# A nanobody against an ArsR family regulator from Coprothermobacter

The nanobody covers a mostly helical surface on its target, an ArsR family transcriptional regulator from Coprothermobacter. One stretch of this surface presents methionine, cysteine and asparagine among several acidic side chains. Another offers serine, leucine and arginine, and the adjoining loops add a further arginine and a pair of aspartates.

Target sequence: MSDYSNEQLLKDEMLVCNLADFFDIFGDTSRIKILLALHDKSLPVSSIAELTGLSASAVSHHLSLLRGRRVVKVERKGKYRVYELDDDHVSSVLKMAISHIQEVK

Starting nanobody: EVQLVESGGGLVQTGDSLRLSCAASGSTLSGIMAAWFRQAPGKQRELVARVSSTGRIEYADFAKVRFTISRDTAKQTVYLQMSSLRPEDTAVYYCAVLVGRTNYWGQGTQVTVSS

Folding the sequences together gives this model.
Amino acid sequence: MSDYSNEQLLKDEMLVCNLADFFDIFGDTSRIKILLALHDKSLPVSSIAELTGLSASAVSHHLSLLRGRRVVKVERKGKYRVYELDDDHVSSVLKMAISHIQEVK
Amino acid sequence: EVQLVESGGGLVQTGDSLRLSCAASGSTLSGIMAAWFRQAPGKQRELVARVSSTGRIEYADFAKVRFTISRDTAKQTVYLQMSSLRPEDTAVYYCAVLVGRTNYWGQGTQVTVSS
């Protein structure tokens, strides 16, 4: 059934928990900076640290959390490990949030 | 493969306390969401408490005063401390985690509160 009613979604308490956990990942300014740096890019830790102004150890810590939650992924590119957003859904959430915040009424 | 084993359930009297444990293997509990749910006979499974992947704690209204969730990542265990138990707390209690995009569940532990 492709049409999940709002009532069915409300009763799916595990889905609600999973959604709340997903959005909670975005509730940190350091993690937002990292995600913005990775928008449309694949970067190693050192480049992310430079762009965000965070230490390499702080970036590595946040990337471990983000990777464990499938918000970012890591690939080998030659001798380097590079990070990127896990999929287009993560990118779309960021874009929609930015559009909402910047909306003039 | 992630596995969860609940323990600590049993038959108790109104007003008693119990501590439920959920031992995890196959994944670290650090940085993942963990939750306790319960299901009484004939009712839908409901959230009791959760700790988010970032460490935020949330309780259902019925649990807010009487229950405490905690996590010991060194022991790879999630706990639910229940106090002032009532007959309506009778249920099978399940531990659940979110690893990546997949939820894993334990088999449950029975809690029965007699009047």

All structures and changes in binding described here are computed by a model, and none is measured experimentally. Residues are numbered sequentially along each chain, without an antibody numbering scheme. Each variant is made from the parent, the best design up to that point, and is compared with it. All edits are in the nanobody.

1. Gly31His adds a side chain in CDR1, where glycine only grazes the target's Leu65 and Arg69. The predicted effect is neutral, and the parent stays. The histidine rests against Leu65. Elsewhere, the binder's Arg101 gains a hydrogen bond to the backbone of target Arg70, while its Ser53 loses one to Arg69, so gains and losses may cancel.

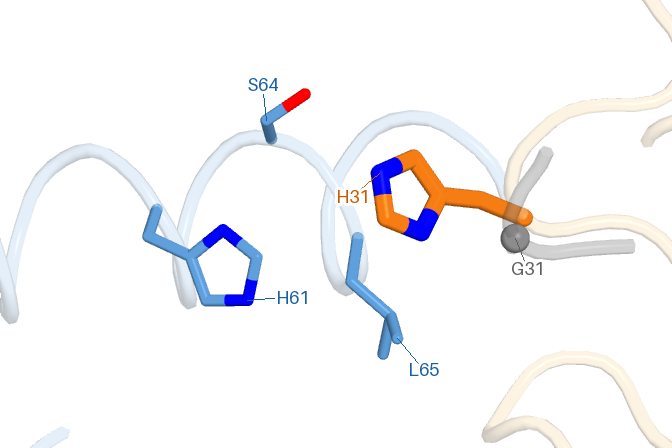
Gly31His near target His61, Ser64 and Leu65, with the old side chain in gray, the new one in orange and target residues in blue. Throughout, dashed lines are the polar contacts of just the one model drawn; the description keeps to bonds found in a majority of the models.

2. Ser52Thr + Arg56Tyr alters two CDR2 residues near target Asp24, which accepts a hydrogen bond from the serine and has only marginal contact with the arginine. The variant scores below the parent and is dropped. Thr52 no longer makes the bond, Tyr56 remains peripheral, and the binder's Thr54 stops packing against Asp24. A looser hold on this aspartate is a plausible cause, though neither edit is tested alone.

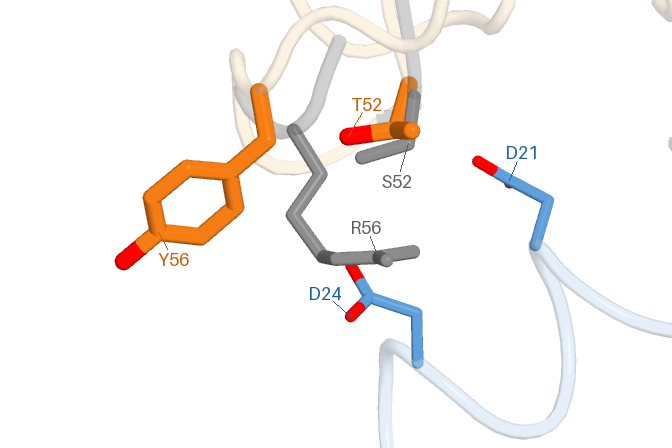
Ser52Thr + Arg56Tyr beside target Asp21 and Asp24.

3. Arg101Glu + Asn103Leu changes CDR3. Arg101 lies against target Arg70, despite their like charges, and forms salt bridges with target Asp86 and Asp87. Asn103 touches target Met14 and hydrogen-bonds to target Asn18. Together the edits are expected to hurt, and neither is kept. The new residues still touch Arg70 and Met14, but the salt bridges and the Asn18 bond disappear. Placing an acid beside Arg70 apparently does not repay these losses.

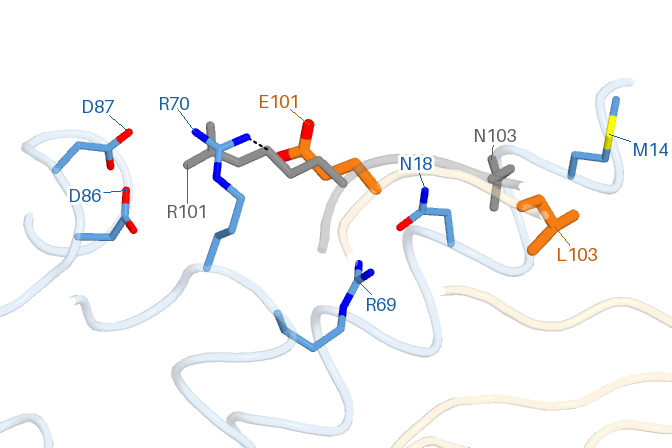
Arg101Glu + Asn103Leu with target Met14, Asn18, Arg70, Asp86 and Asp87.

4. Thr54Val replaces a hydroxyl with a methyl group in a CDR2 residue that both touches and hydrogen-bonds to target Asp24. The variant scores level with the parent and is not adopted. Valine preserves the packing without the bond, and the binder's Arg50 gains a salt bridge to Asp24. The hydroxyl seems dispensable, perhaps because the aspartate finds another partner.

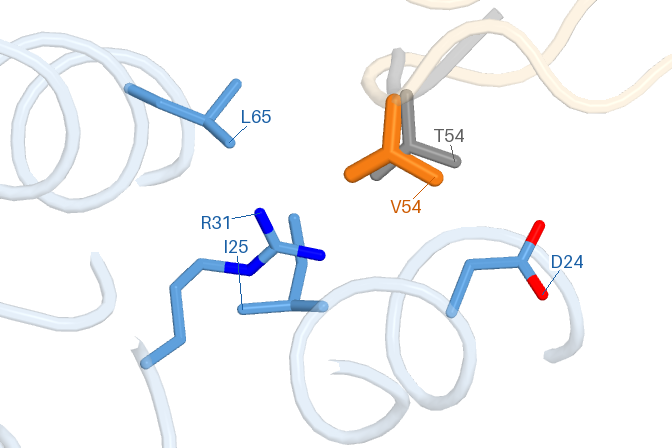
Thr54Val among target Asp24, Ile25, Arg31 and Leu65.

5. Ser53Gln lengthens a CDR2 residue that hydrogen-bonds to target Asp21 through both backbone and side chain, and also bonds to and rests on target Arg69. By the model, the variant is much less likely to bind, so serine stays. No reliable binding arrangement emerges, leaving no new contacts to inspect. Glutamine is probably too long for a place where serine reaches both partners.

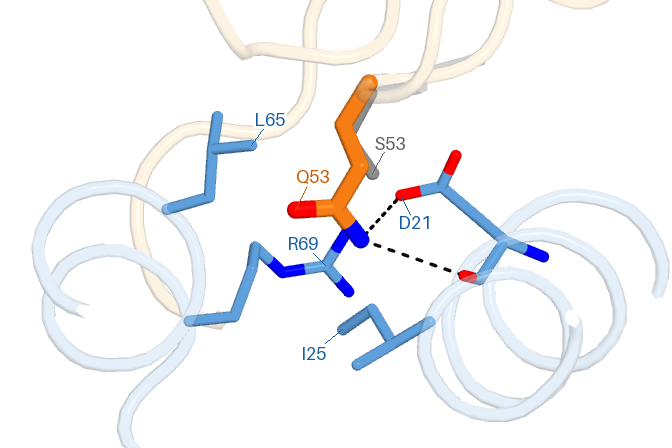
The Ser53Gln site with target Asp21, Ile25, Leu65 and Arg69.

6. Gly31Ser puts a small polar side chain where glycine skims target Leu65 and Arg69. Predicted binding is essentially unchanged, and the parent is retained. Serine settles against Leu65 with no other contact changing. As with histidine, touching this leucine appears insufficient by itself.

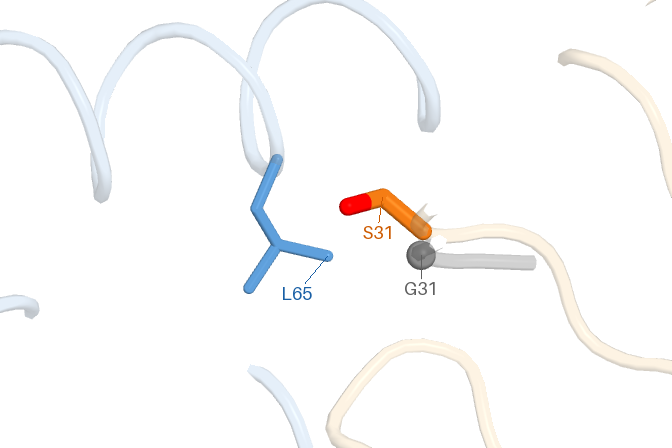
Gly31Ser next to target Leu65.

7. Ser52Asn + Arg101Pro replaces the serine bonded to target Asp24 and the arginine paired with target Asp86 and Asp87. The predicted effect is strongly negative, and the variant is discarded. The model cannot place the nanobody with confidence. Proline cannot form the salt bridges and may distort CDR3, but its effect cannot be separated from that of the asparagine.

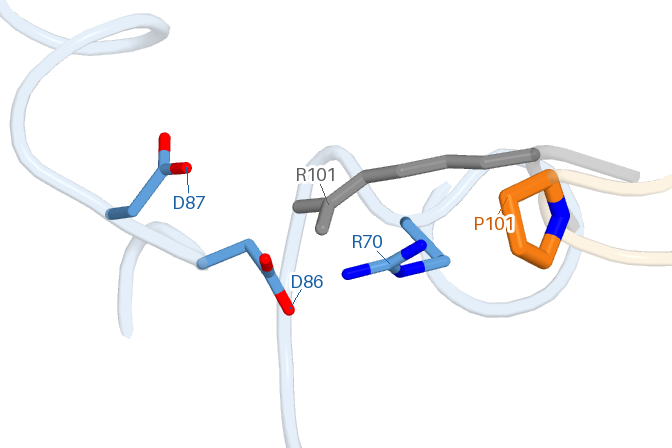
The Arg101Pro site with target Arg70, Asp86 and Asp87.

8. Gly31His + Ile32Ser edits adjacent CDR1 residues: the glycine at the fringe of target Leu65 and Arg69, and an isoleucine with no persistent target contact. This variant scores above the parent and replaces it. His31 now lies against target Ser64 as well as Leu65 and hydrogen-bonds to Ser64, while the binder's Arg101 bonds to the backbone of target Arg70. Ser32 makes no lasting contact. Since histidine alone is neutral in variant 1, Ser32 may act indirectly, letting the loop present the ring more favorably.

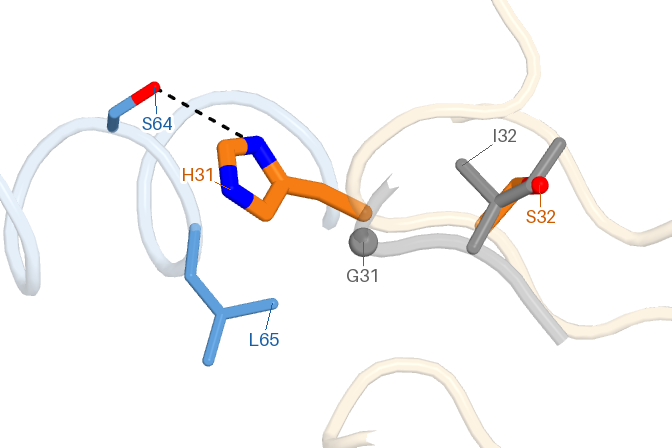
Gly31His + Ile32Ser with target Ser64 and Leu65.

9. Leu98Asn puts an amide in place of a CDR3 leucine that lies against target Asn18, Asp21 and Arg69. The edit is expected to help and is carried forward. Asn98 keeps the Asn18 contact and hydrogen-bonds to Arg69 through both backbone and side chain. Arg69 also gains a bond to the backbone of binder His31, while giving up those to binder Ser53 and Gly100, and the binder's Met33 and Ala96 close onto target Met14. An amide probably suits these polar surroundings better than a hydrocarbon of similar size.

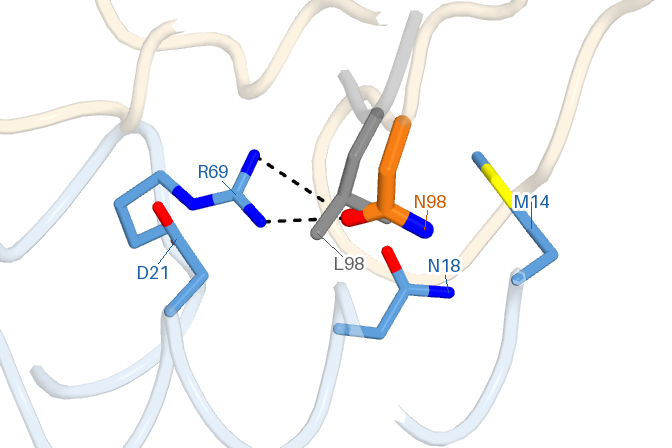
Leu98Asn among target Met14, Asn18, Asp21 and Arg69.

10. Thr54Trp + Arg56Ser enlarges one CDR2 side chain and shortens another. In this parent, Thr54 hydrogen-bonds to target Asp24 and touches target Ile25, while Arg56 only brushes Asp24. The variant scores far below the parent and is set aside. Tryptophan spreads over target Asp24, Ile25, Arg31, Leu65, Leu66 and Arg69 and bonds to the backbone of target Asp21, while Ser56 stays marginal. However, binder positions 52 and 54 lose their bonds to Asp24, and binder His31 loses its bond to Arg69. The ring may gain its broad contact by displacing its neighbors, although removing Arg56 could also contribute.

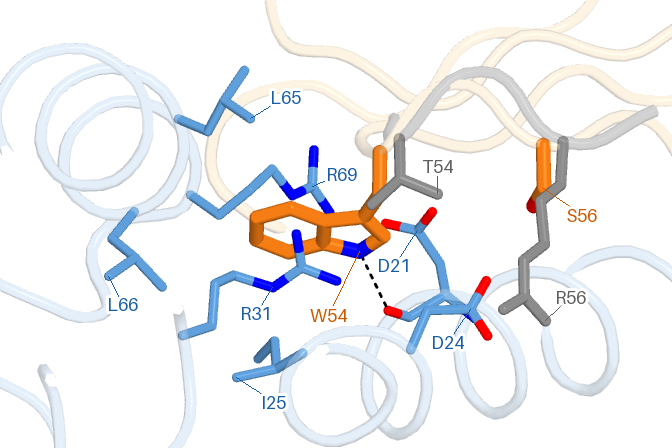
Thr54Trp + Arg56Ser with target Asp21, Asp24, Ile25, Arg31, Leu65, Leu66 and Arg69.

11. His31Glu + Thr54Arg introduces charges where the histidine engages target Ser64, Leu65 and Arg69, and the threonine engages target Asp24 and Ile25. The pair is expected to hurt considerably and is not retained. Glu31 keeps only the backbone bond to Arg69. Arg54 reaches target Leu65 and comes close to the positive charge of target Arg31, and the Asp24 bonds from binder positions 52 and 54 vanish. Both charge repulsion and the lost contacts are plausible causes.

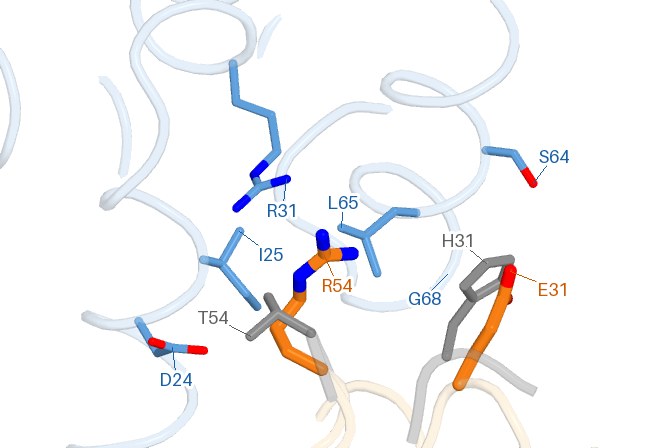
His31Glu + Thr54Arg with target Asp24, Ile25, Arg31, Ser64 and Leu65.

12. Ser53Asp places a carboxylate where serine bonds to target Asp21 and leans on target Arg69. The predicted effect is large and negative, so the parent stands. Asp53 forms a salt bridge with Arg69 but also sits near the like charge of Asp21, and the hydrogen bonds to that residue are lost. The binder's His31 loses its bond to Arg69 as well. Together with variant 5, this suggests that the position needs a small, neutral hydrogen-bond donor.

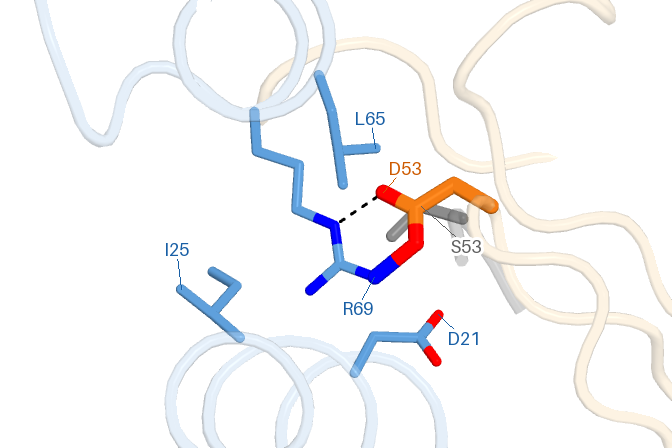
Ser53Asp among target Asp21, Ile25, Leu65 and Arg69.

13. Thr54Ile + Asn103Arg replaces the threonine at target Asp24 and Ile25 and the asparagine at target Met14 and Asn18. Binding becomes far less likely, by the model, and both edits are dropped. There is no dependable complex from which to read contacts. The earlier tolerance of valine at position 54 casts some suspicion on the long, charged Arg103, but isoleucine is bulkier than valine and may share responsibility.

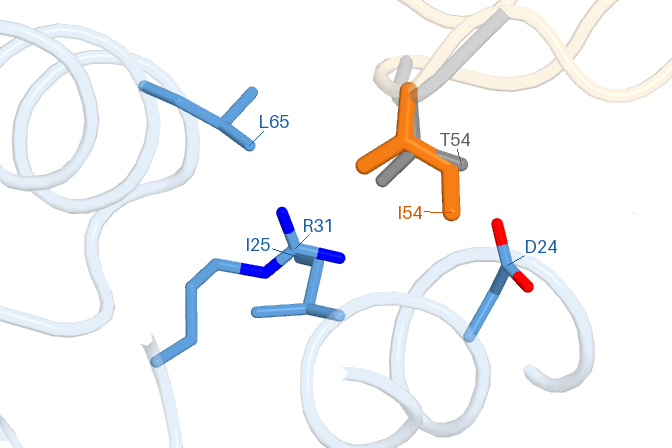
Thr54Ile laid onto the parent's pose, with target Asp24, Ile25, Arg31 and Leu65.

14. Ser52Leu + Glu58Ala removes the hydroxyl bonded to target Asp24, along with a CDR2 glutamate that has no regular partner on the target. The predicted effect is positive, and the variant becomes the parent. Leu52 lies across target Ala20, Asp21 and Asp24, the binder's Thr54 regains its packing against Asp24, and Ala58 stays out of steady contact. Covering this helical patch may be worth more than the serine's bond. Removing a negative charge from a binder facing an acidic surface could also help, and the two effects are not separated.

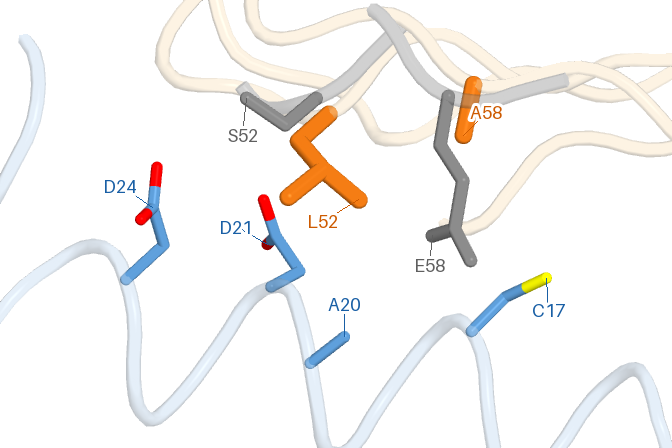
Ser52Leu + Glu58Ala with target Cys17, Ala20, Asp21 and Asp24.

15. Leu52Met substitutes an unbranched side chain for the leucine covering target Ala20, Asp21 and Asp24. It scores below the parent, and leucine stays. Methionine still meets Ala20 and Asp21 but loses Asp24. Shape therefore seems to matter beyond hydrophobicity, with the branched leucine fitting the patch more fully.

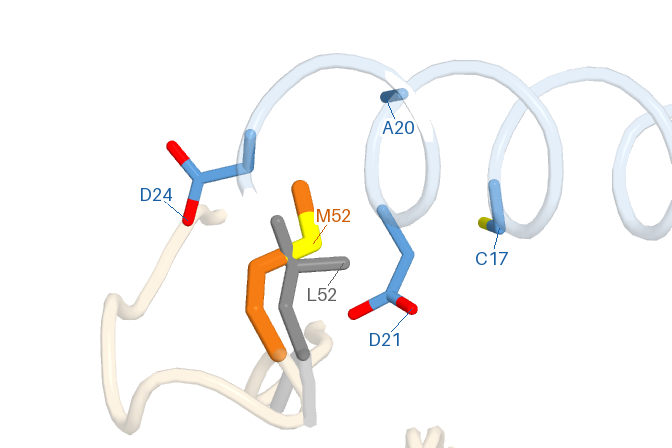
Leu52Met beside target Cys17, Ala20, Asp21 and Asp24.

16. Asn103Lys brings a long, positive side chain to the position that touches target Met14 and hydrogen-bonds to target Asn18. The edit is expected to hurt badly and is not kept. Lysine maintains the Met14 contact but not the bond. The binder's Asn98 switches its side-chain bond from target Arg69 to Asn18, and its His31 loses the backbone bond to Arg69. Asn103 thus appears to support a wider polar network, consistent with the poorer predictions for the variants carrying leucine or arginine here.

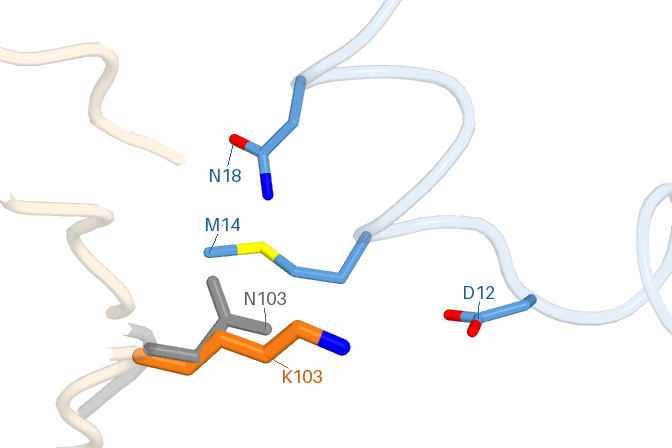
Asn103Lys near target Asp12, Met14 and Asn18.

The best design overall is variant 14, which carries Gly31His + Ile32Ser + Ser52Leu + Glu58Ala + Leu98Asn. It scores far above the starting nanobody, and its interface is predicted with confidence.

Final nanobody: EVQLVESGGGLVQTGDSLRLSCAASGSTLSHSMAAWFRQAPGKQRELVARVLSTGRIAYADFAKVRFTISRDTAKQTVYLQMSSLRPEDTAVYYCAVNVGRTNYWGQGTQVTVSS

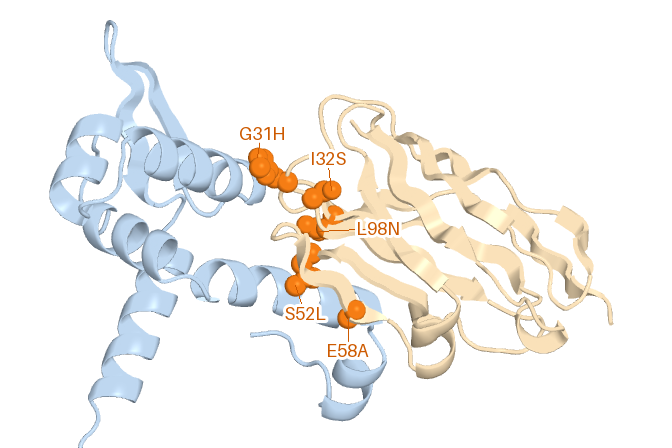
The whole final complex, with the target in pale blue, the binder in pale orange and the side chains that differ from the start as orange spheres.

The predictions favor a binder that meets the polar center of this site with short, neutral side chains: Ser53 for target Asp21, Asn98 for target Arg69 and Asn103 for target Asn18. Around these, they favor Arg101 paired with target Asp86 and Asp87, and His31, accompanied by Ser32, against target Ser64 and Leu65. Near target Ala20 and Asp24, they prefer a branched Leu52, introduced together with Ala58, and a compact residue at position 54, where threonine and valine fare alike in the starting background. The binder's Arg56 also forms a salt bridge with Asp24 in the final model. Its Met33, Phe37, Leu47, Arg50, Ala96 and Trp105 cover the patch formed by target Glu13, Met14 and Cys17, although no edit tests them.

The predictions argue against a longer or acidic residue at binder position 53, methionine in place of Leu52, and a long cation at 103. With less certainty, because the edits come in pairs, they also disfavor tryptophan or arginine at 54, glutamate at 31 and the removal of Arg101. On this surface of closely spaced opposite charges, a new salt bridge or a broader contact is not expected to help if it breaks up the surrounding hydrogen bonds without replacing them.